# Fitting a nanobody to IrtA

How does a binder grip a surface where acidic, basic and nonpolar side chains lie side by side? Polar groups that give up water need new partners, and any added bulk needs room. This is the problem posed by a patch of loop, helix and strand on IrtA, an iron import ATP-binding/permease protein from Actinomycetes. The structures and binding effects described here may be plausible, but all are computed rather than measured.

Target sequence: MVESTKTKSRGWQGAVLKLLGADDYELTVTSNEKVTDEYIRLGFTGGGLLTDRPVHPTMWVRIWFENKHGKLHQRAYTLVDPDPSDDSFYLEFAIHDGAATRWALSAEPGDTISSTFMGSKFAIPEPAPKGWLIAGDAAALPALNSLLDAISASTDPSVPATVWFEYAHESDKALPLRLRDQDTINWVKRDRDGDALIEAVQGAAFDATGHFGWVALDMKATRAVSGSFKNDYKLGKTGVKAQAYWRANAPES

Starting nanobody: QVQLVETGGGLVQAGGSLRLSCAASGRTLSTYVMAWFRQAPGTEREFVALIYGGGGPFYADSVKGRFVISRDNDKNMAYLQMNSLKSEDTAIYYCGAASGRSYGGLTSPSAYAYWGQGTQVTVSS

The predicted pose of the binder on its target:
């Protein structure tokens, strides 16, 4: 039953996902735009994804990419501007040396790629927090923007967000960041393996009781900033959502 | 309905300085990214500088260190201070505004929904 598909090995990882009840969707590329020399935006139709699944903040999907050894590996990507009316959305890629970037750089309209959706449980807190403390980088930009859009659509859209954005390239400042009038941006250049960002957050600490923290950085910074939000900013264990998006010095995939 | 009007262009000797202003009307643009682009005869519109509503300027390599973008949200204004001007800076300078929901790269003219009429800057040698 592989006569119409590319020869790909998902290995037993794919078999495990199917046993867990994940749904597969074939995504079709509709556009490819280089947003900066370090960032790409691809348009897609979802093969039924948004017909089947309701849109929610930071909604994401797993994409199966072929690595340099011919094996399929998955990575999660947040949907940008999902539109259920025509089952369309974008995925955005920070450029690095790896299978996802190699595929995204060469993808053309009409190309297809396999995806797997299992769902997310994140929702905007109720009642609305007094404010948001957000830390992210280019890898997390789609999720950060989806969060800012959801805050704008929430029960109290006037609530301000304080954003720390860790940038690796000066061109990252040219990426579309969906800040509102009441929001504050702190641009921090990545330095000392993420310590510059961690120190900036720790040094700005105040009693932020009633705020909600959201952290999406590399593994080290996510742990440290989440800890600072919980303890130094006094948000506590339930007042922070943290997800590492990547790990520094990881082997190429 | 948004209108942008550039002022401050003119003739200046190489090495000199000039300050451009962009006045916005029709709505408050404090959430918008404001940018300056320029176009010399026979060329495409080229990115110069941008600034987010809360700050965070970004510059093209060709002008970095010589030009300073700023904004005054209370006055609905954006500015471009141009120092150490060179003959290759001669162009029509355009002010652009992109909403917070822009989908293209902000160094591309296609990201900007509103444009001014442009102001001529001429640098004599």
């Amino acid at each position: 039953m592989v006569e119409s598909t590319k020869t790909k090995s998902r290995g037993w990882q794919g078999a495990v996902l199917k046993l867990l009840g994940a749904d597969d969707y074939e995504l079709t590329v509709t556009s490819n735009e280089k947003v900066t020399d370090e960032y790409i935006r691809l348009g897609f139709t979802g093969g039924g994804l948004l017909t089947d699944r309701p849109v929610h903040p930071t909604m994401w999907v797993r994409i199966w990419f072929e690595n340099k050894h011919g094996k399929l590996h998955q990575r999660a990507y947040t949907l940008v501007d999902p539109d259920p009316s025509d089952d369309s959305f974008y995925l955005e890629f920070a450029i690095h040396d790896g299978a996802a970037t190699r595929w995204a750089l060469s993808a053309e309209p009409g190309d297809t790629i396999s995806s797997t959706f299992m769902g997310s449980k994140f929702a905007i807190p109720e009642p609305a927090p007094k404010g948001w403390l957000i830390a992210g980088d280019a890898a997390a930009l789609p999720a950060l923007n989806s969060l800012l859009d959801a805050i704008s659509a929430s029960t109290d859209p006037s609530v301000p967000a304080t954003v720390w954005f860790e940038y690796a390239h000066e061109s990252d400042k040219a990426l579309p960041l969906r800040l509102r009038d009441q929001d504050t941006i702190n641009w921090v250049k990545r330095d000392r393996d993420g310590d510059a960002l961690i120190e900036a957050v720790q040094g700005a600490a105040f009693d932020a009781t009633g705020h909600f923290g959201w952290v999406a950085l590399d593994m080290k910074a996510t742990r440290a900033v989440s800890g600072s939000f919980k303890n130094d900013y006094k948000l506590g264990k339930t007042g922070v959502k943290a997800q590492a998006y990547w790990r520094a010095n990881a082997p190429e995939s | 309905q948004v209108q942008l009007v550039e002022t401050g262009g003119g003739l200046v000797q190489a090495g000199g300085s000039l300050r451009l202003s962009c006045a916005a009307s029709g709505r408050t643009l404090s959430t918008y990214v404001m940018a300056w682009f320029r176009q010399a005869p026979g060329t495409e519109r080229e990115f110069v500088a941008l600034i987010y509503g809360g700050g965070g300027p970004f510059y093209a390599d060709s002008v970095k260190g010589r030009f300073v973008i700023s904004r005054d949200n209370d006055k609905n204004m954006a500015y471009l201070q141009m120092n150490s001007l060179k003959s290759e800076d001669t162009a029509i300078y355009y002010c652009g505004a992109a909403s917070g929901r822009s989908y293209g790269g902000l160094t591309s003219p296609s990201a900007y929904a509103y444009w001014g009429q442009g102001t001529q800057v001429t640098v004599s040698s």

Numbering runs sequentially along each chain, not by an antibody scheme. At the start, the nanobody's CDR1 loop hydrogen-bonds to target D181, CDR2 lies against target residues from E170 to W187, and CDR3 reaches target R41, D81, D149 and A174. Every replacement is made in the nanobody and compared with the reference, the best design so far.

## Trial 1: T31F/G54Y

What do aromatic rings in CDR1 and CDR2 do?

Result: The pair is predicted to diminish binding. In the reference, the backbone of T31 hydrogen-bonds to target D181, and G54 just grazes target I185. The variant cannot be placed reliably on the target, so its contacts are unknown. Either ring might crowd this region. Neither is kept.

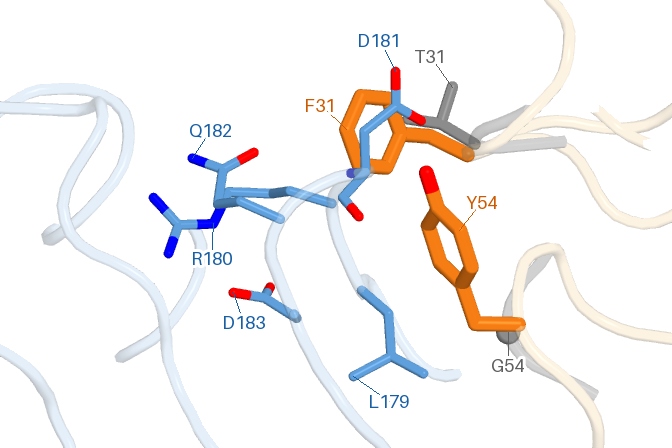
T31F/G54Y overlaid on the reference pose near target L179 to D183, with old side chains gray, new ones orange and target residues blue. Only one of the repeated predictions is pictured each time, with dashes for its possible hydrogen bonds; the description keeps to bonds found in a majority of the models.

## Trial 2: Y52R/G100N

How does the design respond to arginine in CDR2 and asparagine in CDR3?

Result: Together they are predicted to boost binding. R52 preserves the hydrogen bonds Y52 made to the backbone of target K173 and L175, and still rests on target W187, though no longer on L177. G100 hardly reached target R178, whereas N100 lies against target R178 and L179 and hydrogen-bonds to the L179 backbone. The backbone of nanobody Y103 loses its bond to target R41.

Both new side chains can donate hydrogen bonds, which should suit exposed backbone, but their contributions cannot be separated. Both enter the reference.

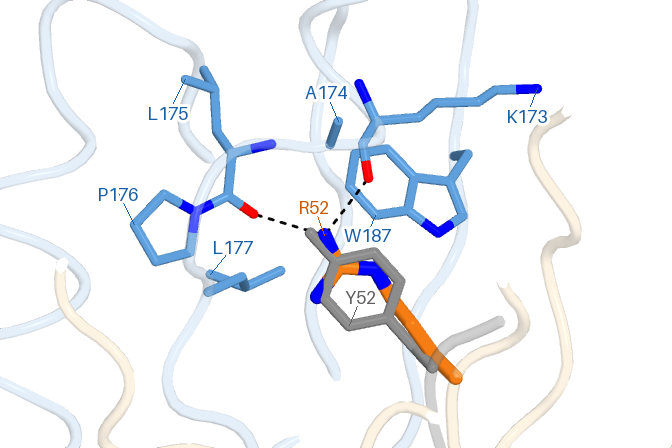
Y52R beside target K173 to L177 and W187.

## Trial 3: N100F/L106Y

What follows from placing aromatic residues at these CDR3 positions?

Result: Binding is predicted to diminish sharply, and no dependable pose emerges. Phenylalanine cannot make the side-chain hydrogen bond from N100 to target L179. Tyrosine may also be too large where L106 nestles against target A174, bonded backbone to backbone. Either could be responsible, and the reference stands.

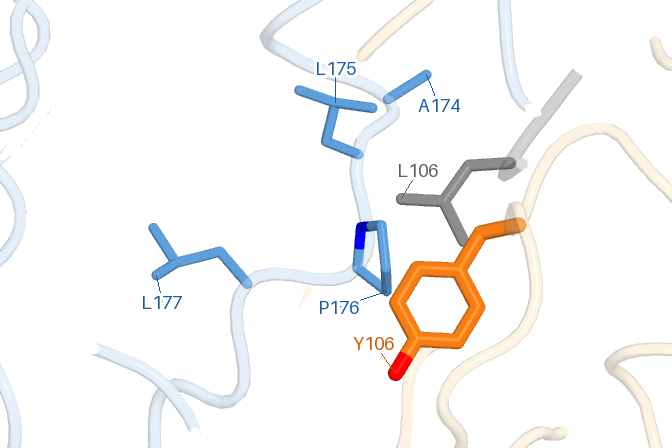
L106Y beside target A174 to L177.

## Trial 4: S102V

Does it matter whether this CDR3 residue is serine or valine?

Result: Valine is predicted to diminish binding. S102 only brushes target P176, and the variant has no trustworthy pose, so contacts do not explain the loss. A branched, nonpolar side chain may disturb the shape of the loop. Serine stays.

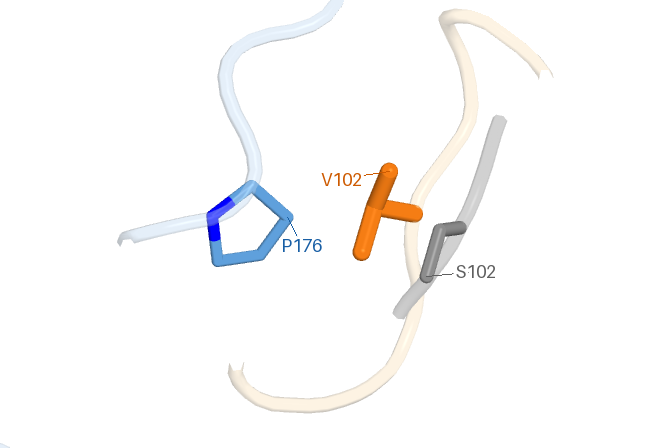
S102V overlaid on the reference pose near target P176.

## Trial 5: G53L

What happens when this CDR2 glycine becomes leucine?

Result: The replacement is predicted to boost binding. G53 has no lasting contact with the target, while L53 settles against target R180 and D181. Even charged residues have nonpolar carbons along their side chains, and leucine probably gains by covering them. Nanobody N73 also acquires a hydrogen bond to target D181, although T31 stops leaning on that residue and F58 leaves target S171. L53 is carried forward.

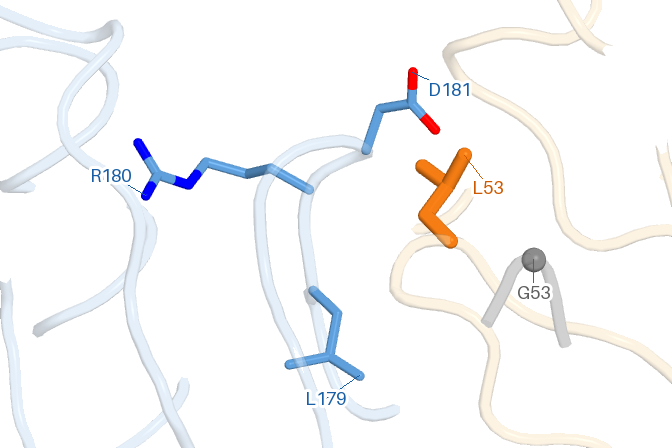
G53L beside target L179, R180 and D181.

## Trial 6: R52I

Can isoleucine stand in for arginine in CDR2?

Result: A large drop in binding is predicted, with no reliable pose. R52 hydrogen-bonds to the backbone of target K173 and L175 and lies against target L179 and W187. Isoleucine is shorter and has no side-chain donor, so it probably forfeits bonds that both tyrosine and arginine supply. R52 remains.

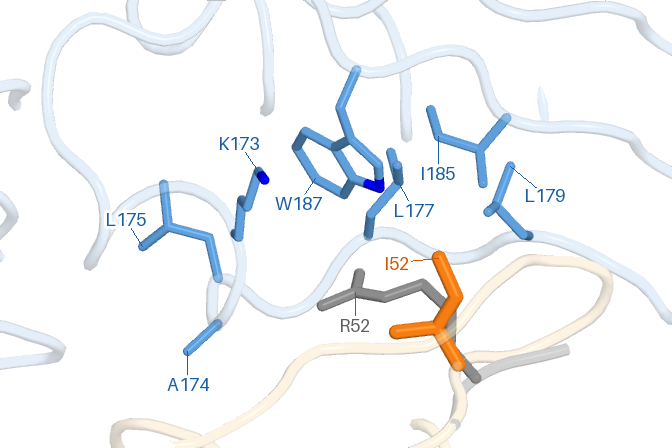
R52I overlaid on the reference pose near target K173, L175, L179 and W187.

## Trial 7: F58W/G105Y

What is the effect of tryptophan in CDR2 with tyrosine in CDR3?

Result: This combination is predicted to diminish binding greatly. F58 covers target E170, K173 and A174 on a helix, and G105 skims target V35 and A174. The variant's placement is uncertain. Added bulk at either position might push the nanobody off the helix, and both replacements are dropped.

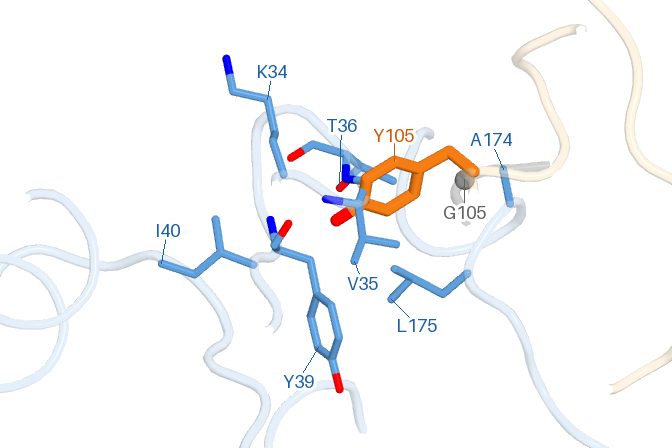
G105Y overlaid on the reference pose near target V35, Y39 and A174.

## Trial 8: G54R/L106P

How do arginine in CDR2 and proline in CDR3 fare?

Result: They are predicted to diminish binding severely, leaving no credible pose. Both original residues make backbone-to-backbone hydrogen bonds, G54 with target R180 and L106 with target A174. Proline lacks the amide hydrogen such a bond may need, and arginine could crowd or repel target R180. The cause is unresolved, and the reference is unchanged.

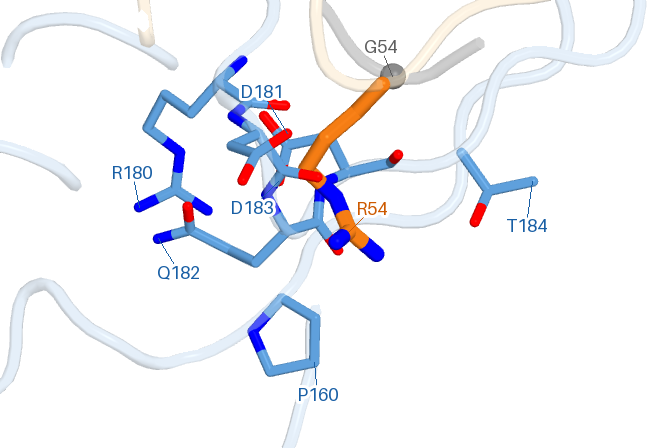
G54R overlaid on the reference pose near target R180 to T184.

## Trial 9: G56Y

What does tyrosine do in place of this CDR2 glycine?

Result: It is predicted to boost binding greatly. G56 scarcely meets target I185 and W187, but Y56 lies across target T184 and I185. A broad ring seems well suited to covering this strand. Nearby, nanobody R52 gains a hydrogen bond to the backbone of target L177, and the G54 backbone bonds to target D181, suggesting that the whole loop seats better. Y56 joins the reference.

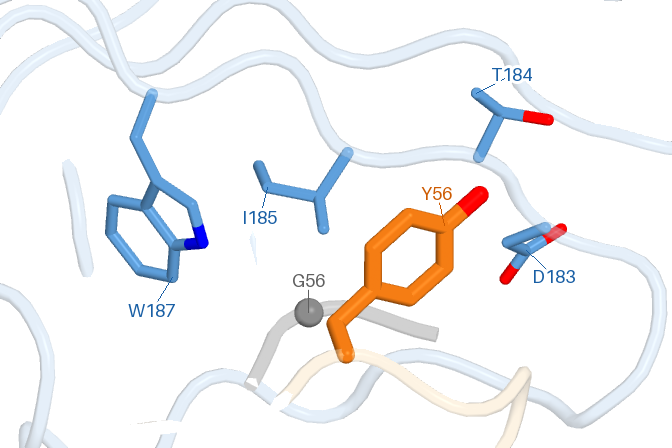
G56Y beside target D183, T184, I185 and W187.

## Trial 10: G54N/G104R

What comes of exchanging these glycines for polar residues?

Result: The exchange is predicted to diminish binding. N54 trades the G54 backbone bond to target D181 for packing against that residue and a hydrogen bond to the backbone of target D183. Nanobody Y56 shifts off target T184 and onto W187. In CDR3, R104 only grazes target V35 and P176, as glycine did, along with target E33. The rearrangement may cost more than it returns, though R104 could share the blame. Both glycines stay.

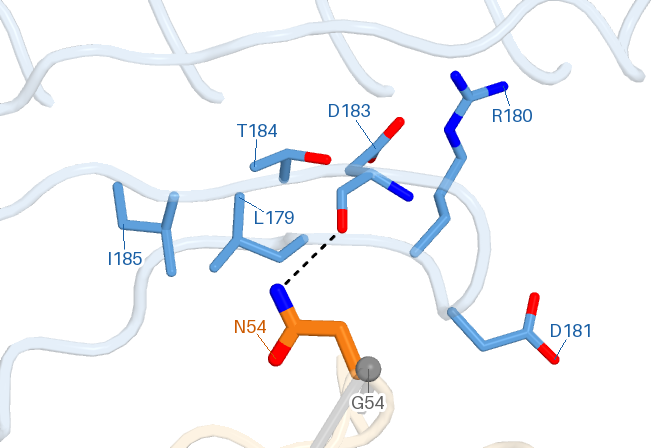
G54N beside target D181, D183 and T184.

## Trial 11: G54N/F58L

How does the same asparagine behave alongside leucine in CDR2?

Result: Predicted binding diminishes. N54 again swaps the bond to target D181 for one to the D183 backbone, and Y56 again moves from target T184 to W187. The smaller L58 holds target K173 and A174 but loses E170. Either change could matter, and neither is retained.

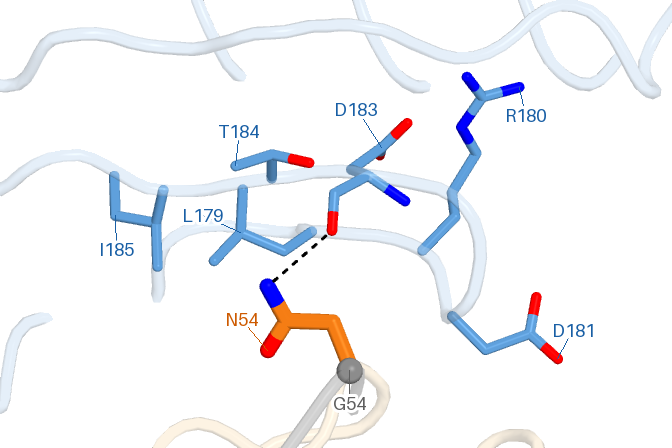
G54N, in the variant with F58L, beside target D181, D183 and T184.

## Trial 12: L53K

What if this CDR2 leucine becomes lysine?

Result: Lysine is predicted to diminish binding steeply, and the pose becomes uncertain. L53 rests on target R180, so the replacement would put one positive charge beside another. Repulsion and lost nonpolar packing are plausible causes, despite the acidic target D181 nearby. Leucine is kept.

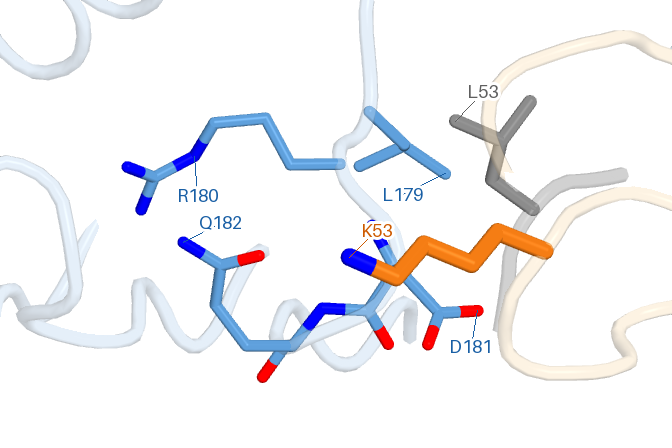
L53K overlaid on the reference pose near target L179 to Q182.

## Trial 13: G54N/G105A

What happens when N54 is paired with alanine in CDR3?

Result: A large loss of binding is predicted. N54 and Y56 rearrange as before, while the methyl group of A105 presses on target V35, which glycine only skimmed. Every variant with N54 falls behind, which casts suspicion on it, although it is never tested alone. The reference holds.

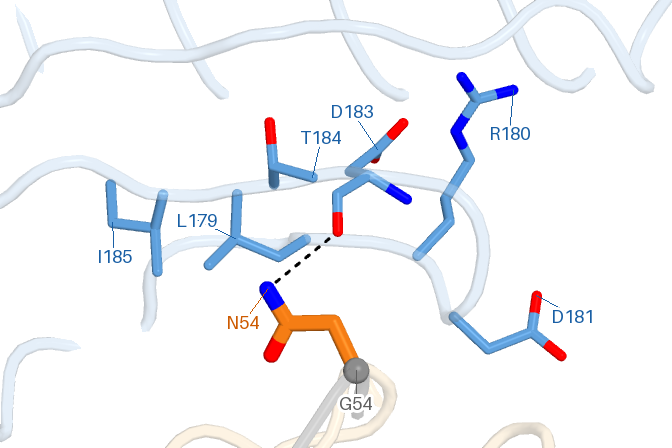
G54N, in the variant with G105A, beside target D181, D183 and T184.

## Trial 14: R52K

Are lysine and arginine interchangeable here in CDR2?

Result: The swap is predicted to diminish binding drastically, with no dependable pose. R52 bonds to the backbone of target K173, L175 and L177 while resting on target W187. Lysine keeps the charge but concentrates its donors on one nitrogen. Arginine's reach and flat, multipronged tip therefore seem to matter more than charge, consistent with neutral tyrosine also bonding here. R52 stays.

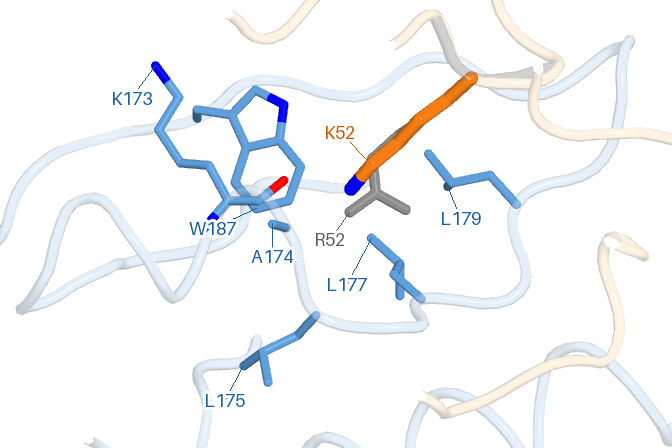
R52K overlaid on the reference pose near target K173, L175, L177 and W187.

## Trial 15: F58L/G105A

How do these replacements behave together?

Result: Binding is predicted to stay about level. L58 gives up target E170 but keeps K173 and A174. Meanwhile A105 meets target V35, and nanobody T107 closes onto target A174. The new packing may offset the loss, but without a gain the reference is unchanged.

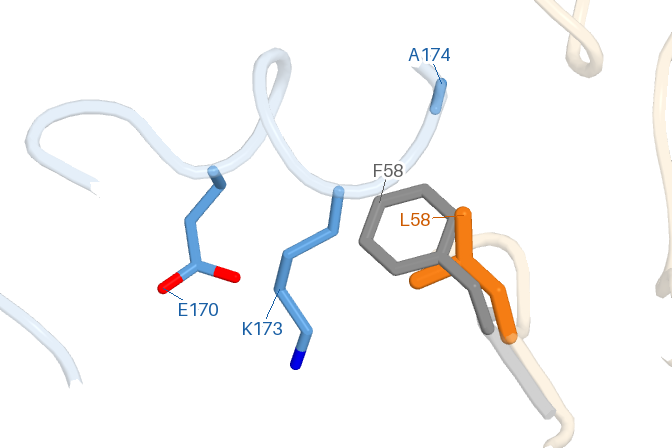
F58L beside target E170, K173 and A174.

## Trial 16: L106V/T107I

What do valine and isoleucine do at neighboring CDR3 positions?

Result: They are predicted to diminish binding heavily. L106 lies against target A174 and bonds to its backbone, while T107 is only just in reach of it. No reliable pose is found. Valine branches close to the backbone and might distort that bond, or isoleucine might crowd the loop. Neither is adopted.

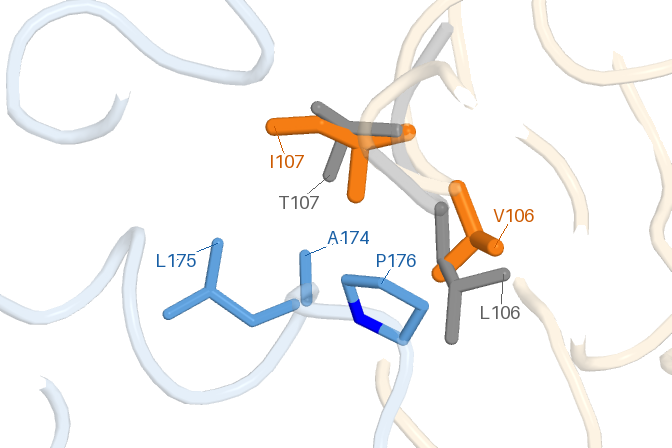
L106V/T107I beside target A174, L175 and P176.

## Trial 17: F58L

What does this CDR2 leucine do on its own?

Result: Alone, it is predicted to diminish binding greatly. F58 spans target E170, K173 and A174, whereas L58 keeps no stable contact. The ring's breadth probably helps hold the helix. Leucine does less harm alongside A105 or N54, so these effects do not simply add, and the contacts do not fully explain why. F58 remains.

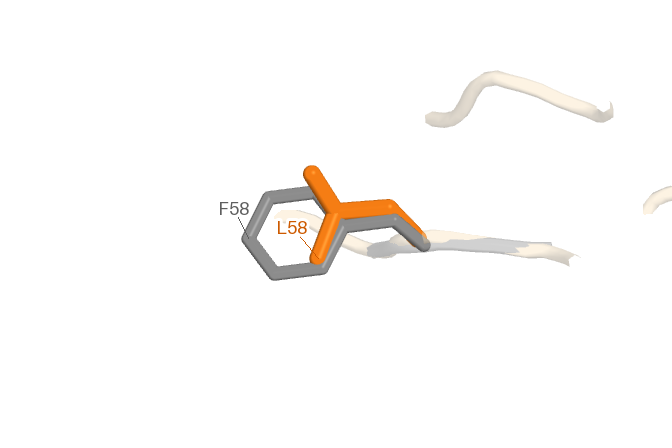
F58L with the reference laid onto the variant's pose, where no target residue is near enough to be drawn.

## The final design

The best design is the reference established in trial 9, carrying Y52R/G53L/G56Y/G100N. It is predicted to bind far better than the starting nanobody, with a confidently modelled interface.

Final nanobody: QVQLVETGGGLVQAGGSLRLSCAASGRTLSTYVMAWFRQAPGTEREFVALIRLGGYPFYADSVKGRFVISRDNDKNMAYLQMNSLKSEDTAIYYCGAASNRSYGGLTSPSAYAYWGQGTQVTVSS

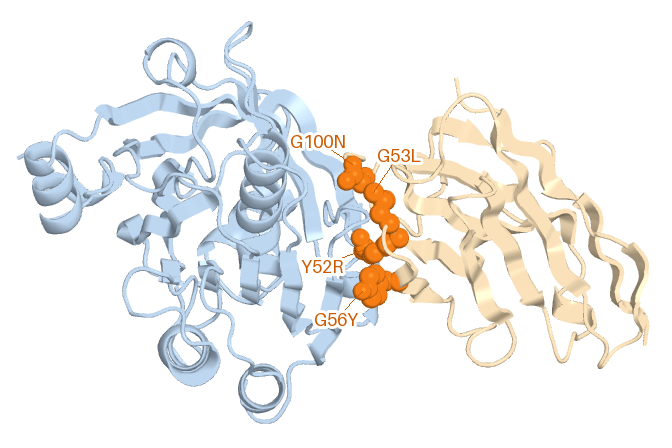
The final complex, with the target pale blue, the nanobody pale orange and side chains that differ from the start as orange spheres.

## What this target wants

The predictions favor hydrogen bonds to the target's exposed backbone. Nanobody R52 bonds to target K173, L175 and L177, N100 to target L179, and the L106 backbone to target A174. Around these, they favor leucine at nanobody position 53 against target R180, tyrosine at 56 over target T184 and I185, and phenylalanine at 58 on the helix. Nanobody R101 forms salt bridges with target D81 and D149, despite lying near target R178, and Y103 rests on target R41, but neither position is varied.

The predictions disfavor isoleucine or lysine at 52, lysine at 53, valine at 102 and leucine alone at 58. They also favor keeping G54, whose backbone bonds to target D181, and L106, and avoiding large side chains at 104 and 105, although that evidence comes only from paired replacements.